Substitutions in a minibinder against a DUF370 protein

Our starting design is a 71-residue minibinder that lays its second strand along a strand of the target, a DUF370 domain-containing protein from Bacillota. The binder's helix and the loop before it cover a neighbouring, largely hydrophobic surface.

The target: MFLHIGDDVVVPTRDVIMILDLRTAGEGVATREFMEISRDEGYLTKVGEGEPKALVLTGERGYLTPISSLTLAGRSKSLLAG

The starting binder: MRLWILPLEPYGYVLFESDEPEPKEVKVKLKPHINLAVNMIREVLSIAGVEADVWREGDTIYVRFKKPVSQ

Predicted complex (target, then binder):
């Protein structure tokens, strides 16, 4: 099962740890620190164009996607129904 | 193995696998910046009002919820 997170990018759904809404959770101090350090060391991948709305965290890296956390969670639930 | 989606609205979602009918513990492996990831996960759970212990052993992060997750 693969979660589509923008452009041609898919990630295995079982690899997803957390999907964060950047407008709310992205304001947190620890979240900003994680993202800043991860970006500086190349562990964050920006997917697609426009302002990122969500962080998709996997065991290997984080993805910044313009697709909302609500939409991605809905896609993940639809995959589980299979 | 069953995939669980724990909503933390409006902040986000936690995804994990468990065979238990009411899981209380999540184990995840995360290679980069694991101590920073522990802090981030604690923060998100705390602001969402989810009582949990979050700690690290090696390359594995453990999350233990005070109340079992149910769907």
């Amino acid at each position: 099962m693969f979660l589509h997170i923008g452009d041609d990018v898919v990630v295995p759904t079982r690899d997803v740890i957390m999907i964060l809404d950047l407008r709310t959770a992205g304001e947190g101090v620890a979240t900003r620190e994680f993202m800043e350090i991860s970006r500086d060391e190349g562990y964050l991948t920006k997917v697609g164009e426009g302002e990122p709305k969500a962080l998709v965290l996997t065991g290997e890296r984080g993805y910044l996607t313009p697709i909302s956390s609500l939409t991605l969670a809905g896609r993940s639930k639809s995959l589980l129904a299979g | 193995m069953r995939l669980w989606i724990l909503p933390l609205e409006p902040y986000g979602y936690v995804l994990f696998e468990s065979d238990e009918p009411e899981p209380k513990e999540v184990k995840v492996k995360l290679k980069p910046h694991i101590n920073l990831a522990v802090n981030m996960i604690r923060e998100v759970l705390s602001i969402a009002g989810v009582e949990a212990d979050v700690w690290r052993e090696g390359d594995t992060i453990y999350v233990r919820f005070k109340k079992p997750v149910s769907q």

All structures and binding changes here are computed, and none has been checked by measurement. Each candidate is built on, and compared with, the best design so far, which we call the template.

Candidate 1. We begin with His33Ile. This loop histidine touches target Phe34, Ile37, Ser38, Glu41 and Tyr43, and hydrogen-bonds to Glu41. The variant shows a predicted loss of affinity. Isoleucine keeps only Ser38, and binder Leu30 loses target Leu57. The branched side chain probably lacks the ring's reach and polarity.

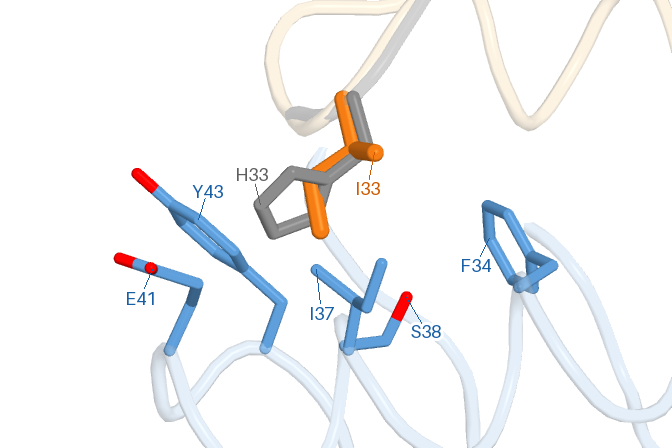
His33Ile, with the old side chain gray, the new one orange, and target Phe34, Ile37, Ser38, Glu41 and Tyr43 blue. Throughout, dashed lines are the polar contacts of just the one model drawn; some don't hold up in repeat predictions, and the text doesn't count them.

Candidate 2. Glu43Lys replaces a helix glutamate that hydrogen-bonds to the backbone of target Val29, Ala30 and Thr31, and to the Thr31 side chain. The substitution is predicted to make the binder less sticky. Lysine merely touches Ala30. A target helix begins here, and its exposed amides likely favor a negatively charged acceptor.

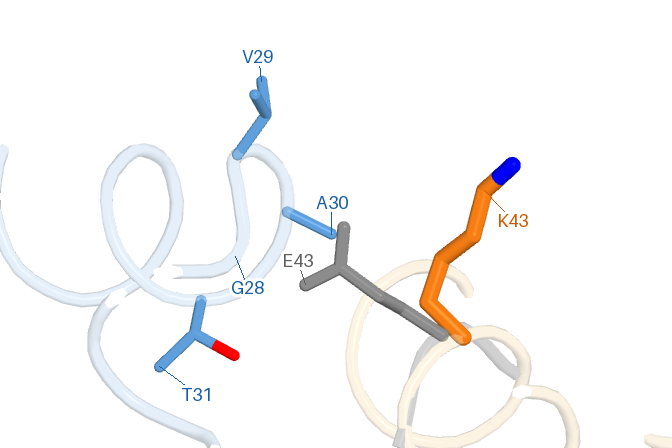
Glu43Lys beside target Gly28, Val29, Ala30 and Thr31.

Candidate 3. Val44Thr alters a helix residue resting on target Leu20. With this modification, computed affinity holds steady, and the template stays. Threonine touches target Met18 and Leu20, so its similar shape seems sufficient.

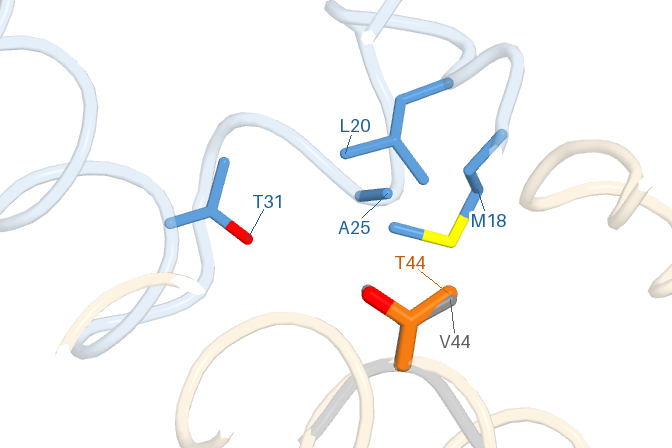
Val44Thr with target Met18, Leu20, Ala25 and Thr31.

Candidate 4. Pro32Leu changes a loop residue lying against target Tyr43 and Glu60. This variant is no different from the template in predicted binding. Leucine adds target Phe34 and Arg61, while binder His33 loses target Ser38, perhaps an even trade. We keep proline.

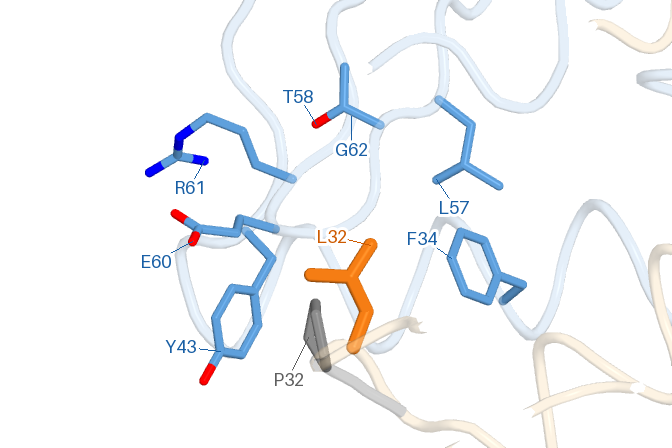
Pro32Leu among target Phe34, Tyr43, Leu57, Glu60 and Arg61.

Candidate 5. Next is Leu15Phe/Ile47Lys. The strand leucine contacts target Val16 and Ile19 and pairs with the Ile17 backbone, while the helix isoleucine only grazes target Ala25. The pair gives a predicted affinity gain, and both substitutions enter the template. Phenylalanine keeps leucine's interactions and adds packing against target Thr13, Ile17 and Ser76; lysine just brushes target Gly28. The ring plausibly fills the site better, though neither substitution is tested alone.

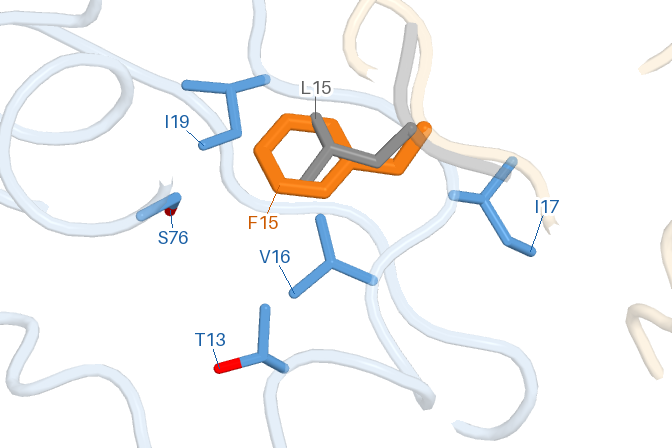
Leu15Phe with target Thr13, Val16, Ile17, Ile19 and Ser76.

Candidate 6. His33Phe replaces a histidine that, in this template, touches target Ile37, Ser38, Glu41 and Tyr43. The modelled binder becomes less sticky. Phenylalanine loses Ser38, binder Pro32 loses target Glu60, and binder Leu36 loses target Glu33 and Phe34. A larger, nonpolar ring may sit awkwardly in this partly polar site.

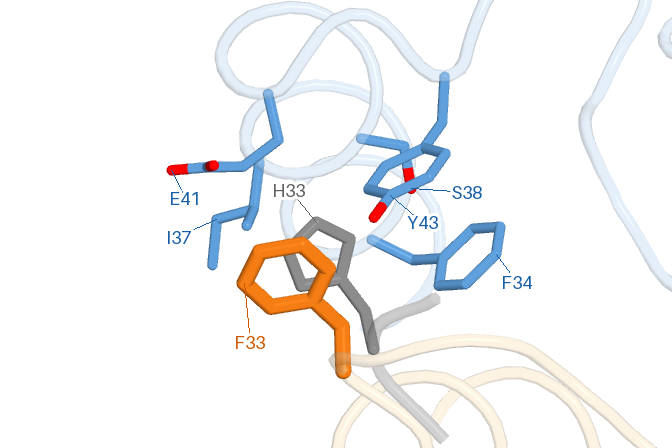
His33Phe beside target Ile37, Ser38, Glu41 and Tyr43.

Candidate 7. Tyr11Lys/His33Leu changes that same histidine and a strand tyrosine, which contacts target Thr24 and Ala25 and pairs with the Asp21 backbone. With these changes, predicted affinity falls. Lysine retains the tyrosine's partners, but leucine misses target Glu41. Binder Leu36 and Met40 also lose target Phe34 and Leu20, respectively. Either substitution could be responsible.

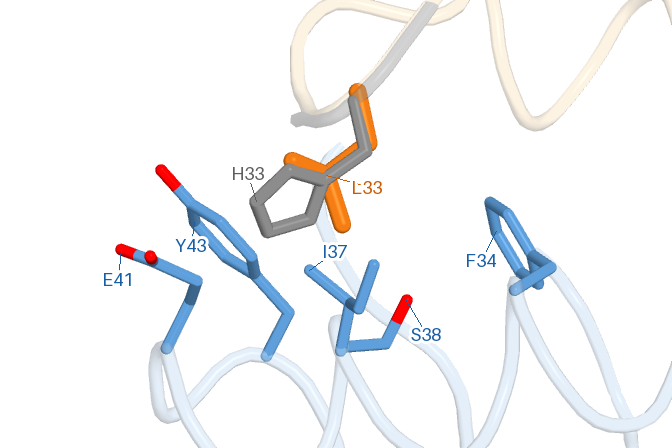
His33Leu beside target Ile37, Ser38, Glu41 and Tyr43.

Candidate 8. We return to Val44Thr, with valine now touching target Met18 and Leu20. The variant is expected to bind about as well as the template, which stays. Threonine keeps both partners, again suggesting that shape suffices, although binder Val14 loses target Met18 and binder His33 loses target Ile37.

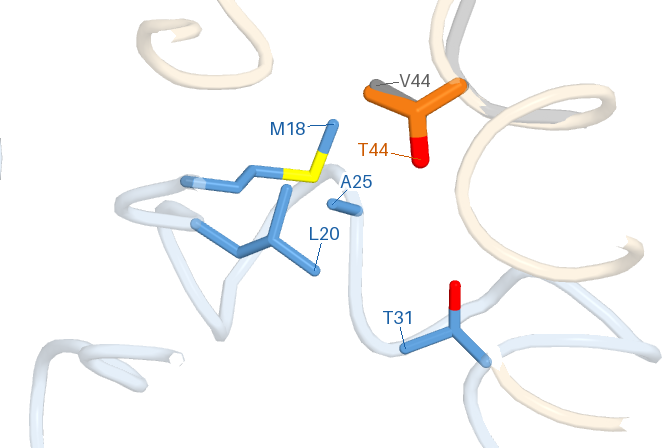
Val44Thr near target Met18 and Leu20.

Candidate 9. In Gly12Trp/Leu30Gln, the strand glycine scarcely meets target Ile19, Leu20 and Asp21, and the loop leucine rests on target Ile17 and Leu57. The result is a large predicted loss of affinity. Tryptophan takes over target Ala25 from binder Tyr11. Glutamine keeps Ile17 and hydrogen-bonds to target Tyr43, but gives up Leu57. Crowding beside the paired strands and a polar group in a greasy site may both contribute.

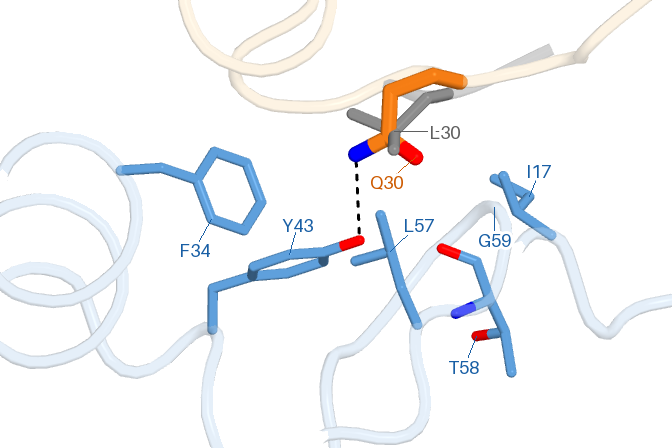
Leu30Gln among target Ile17, Phe34, Tyr43 and Leu57.

Candidate 10. His33Phe/Glu43Tyr replaces both the histidine beside target Glu41 and the glutamate capping the target helix at Val29 through Thr31. Together they leave the binder less sticky in the prediction. Phenylalanine keeps the histidine's partners this time, while tyrosine touches target Ala25, Gly28 and Ala30 without the capping hydrogen bonds. Losing the cap probably hurts, but His33Phe is also unfavorable alone.

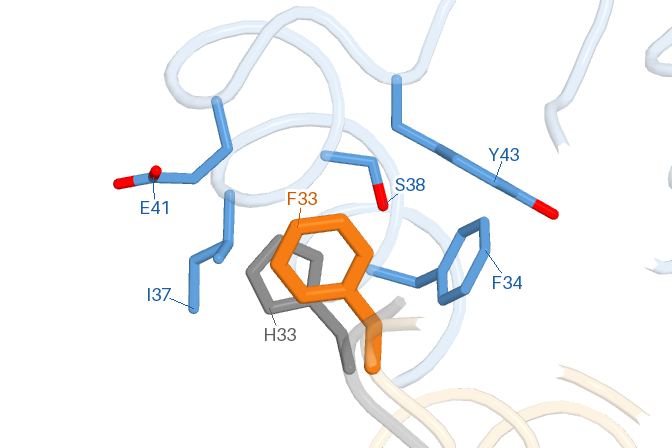
His33Phe with target Phe34, Ile37, Ser38, Glu41 and Tyr43.

Candidate 11. Now take Tyr11Lys by itself, removing the ring that lies on target Thr24 and Ala25. Computed affinity drops. Lysine keeps those partners and the backbone bond to target Asp21, so the local contacts do not explain the result. Binder Met40 does lose target Leu20, and a flexible side chain may support the strand less well.

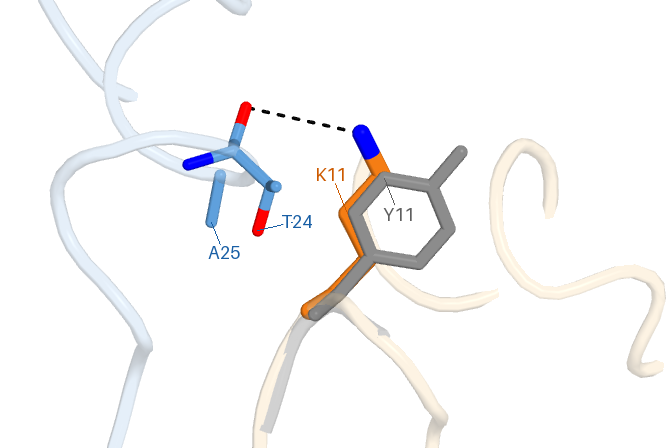
Tyr11Lys beside target Thr24 and Ala25.

Candidate 12. Pro32Phe revisits the proline against target Tyr43 and Glu60. This variant is predicted to bind far more strongly than the template, and replaces it. Phenylalanine keeps both partners and adds target Phe34, Leu57 and Arg61, while binder Leu30 gains target Gly59. Leucine at this position falls short of Leu57, so a broad aromatic ring seems to fill the pocket more completely.

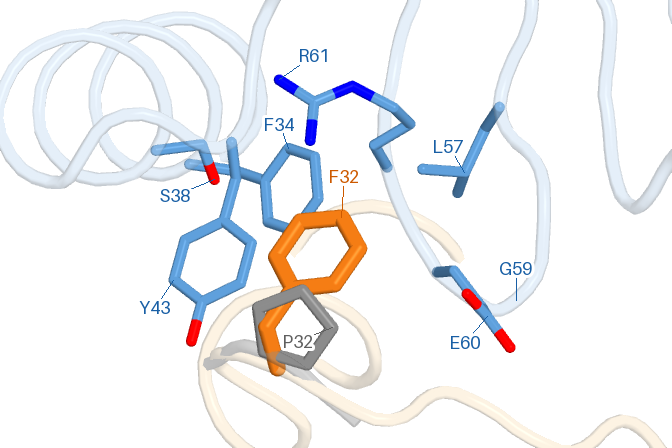
Pro32Phe among target Phe34, Tyr43, Leu57, Glu60 and Arg61.

Candidate 13. Gly12Tyr/Phe15Asn changes the glycine skimming the target strand and the phenylalanine against target Val16, Ile17, Ile19 and Ser76. We see a large loss in predicted affinity. Asparagine trades that packing for hydrogen bonds to the backbone of target Thr13 and Val16. Tyrosine reaches target Leu20 and Ala25, but binder Pro10 loses its hydrogen bond to target Thr24, and binder Tyr11 loses Ala25. Both crowding and lost hydrophobic burial are plausible causes.

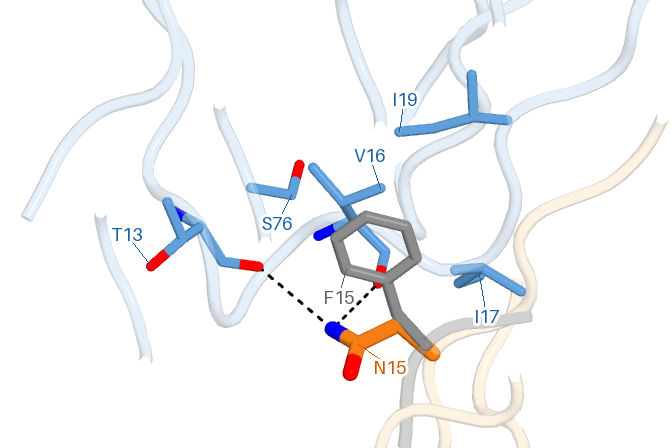
Phe15Asn with target Thr13, Val16, Ile17, Ile19 and Ser76.

Candidate 14. Asn39Pro alters a helix residue that only brushes target Ala30. The modelled binder is no more or less sticky, and the template stands. Proline is equally peripheral. Although it often strains helices, small shifts may cancel here: binder Lys31 and Phe32 gain packing against target Gly59, while binder Met40 and Ile41 lose target Leu20 and Met18, respectively.

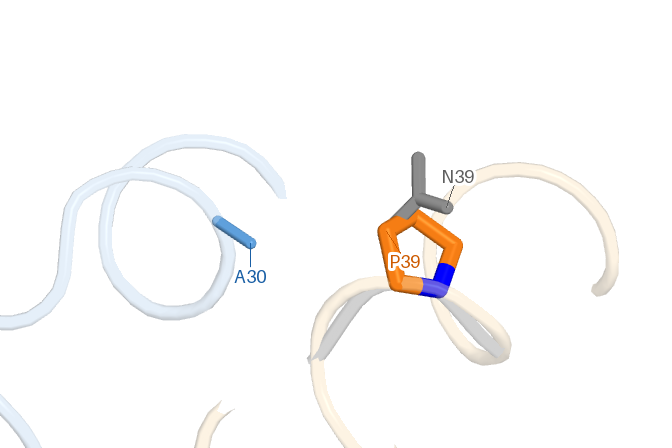
Asn39Pro near target Ala30.

Candidate 15. In Met1Gly/Val14Leu, the terminal methionine grazes target Arg14, and the strand valine rests on target Met18. With the binder so modified, predicted affinity rises, and we carry both substitutions forward. Glycine has no lasting contact, leucine still touches Met18, and binder Tyr13 loses target Leu70. Leucine may fit more snugly, but the contacts neither explain the gain nor assign the credit.

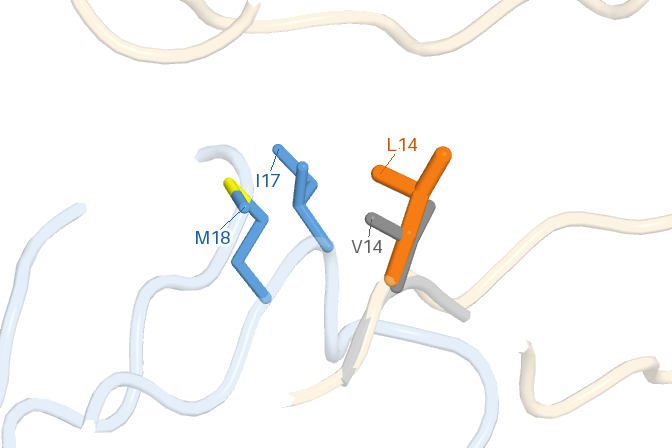
Val14Leu beside target Ile17 and Met18.

Candidate 16. Leu30Met/Ser46Arg changes the leucine now touching target Ile17, Phe34, Leu57 and Gly59, plus a helix serine with no regular target partner. The variant matches the template in expected binding and is not kept. Methionine retains all but Ile17, and arginine also finds no steady partner. Another hydrophobic side chain appears tolerable at binder position 30.

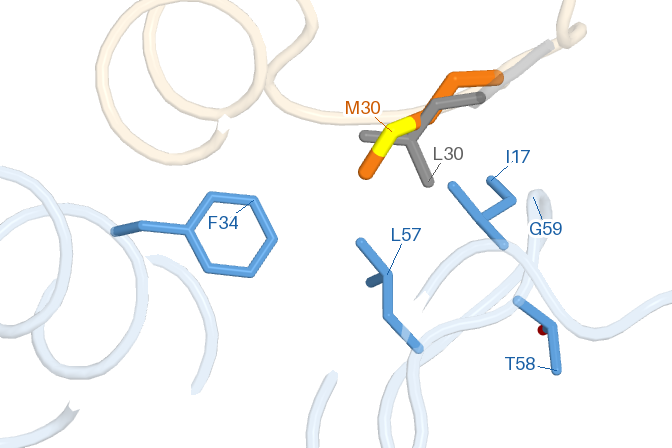
Leu30Met among target Ile17, Phe34, Leu57 and Gly59.

Candidate 17. Leu14Glu replaces the strand leucine lying against target Met18. The prediction is a loss of affinity. Glutamate hardly reaches target Ile17 or Met18, and although binder Tyr13 regains target Leu70, a charge probably suits this nonpolar surface poorly.

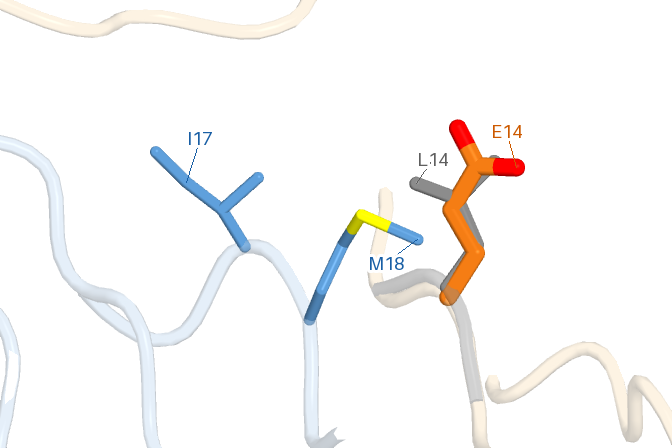
Leu14Glu beside target Ile17 and Met18.

The best design overall is candidate 15, carrying Met1Gly/Val14Leu/Leu15Phe/Pro32Phe/Ile47Lys. It is predicted to bind far better than the start, and its interface is modelled with confidence.

Its sequence: GRLWILPLEPYGYLFFESDEPEPKEVKVKLKFHINLAVNMIREVLSKAGVEADVWREGDTIYVRFKKPVSQ

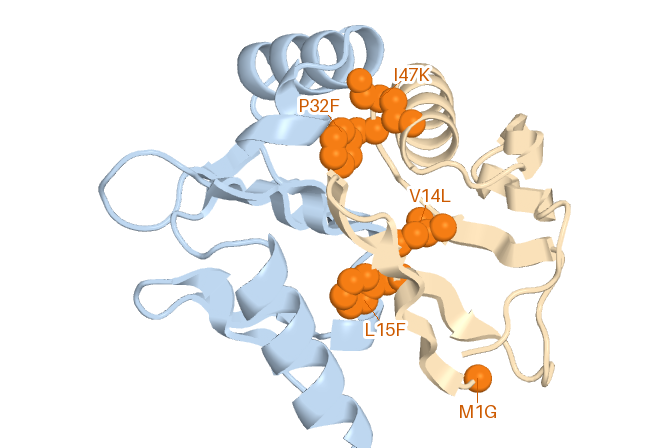
The final complex, with the target pale blue, the binder pale orange, and side chains that differ from the start as orange spheres.

So what does this target want? The predictions favor a binder strand paired with target Ile17, Ile19 and Asp21, carrying tyrosine at 11 and hydrophobic side chains at 14 and 15. Leucine and phenylalanine, respectively, fare best there, though each arrives with a second substitution. In the binder's loop, the predictions favor leucine or methionine at 30, histidine at 33, and especially phenylalanine at 32, the clearest single improvement. In its helix, they favor glutamate at 43 to cap the target helix, and accept valine or threonine at 44.

They argue against nonpolar replacements for binder His33, losing the Glu43 cap, lysine at 11 and glutamate at 14. Bulky rings at 12 and polar side chains at 15 or 30 also look unfavorable, although we see those only in pairs. In those pairs, new hydrogen bonds do not appear to make up for disturbed packing.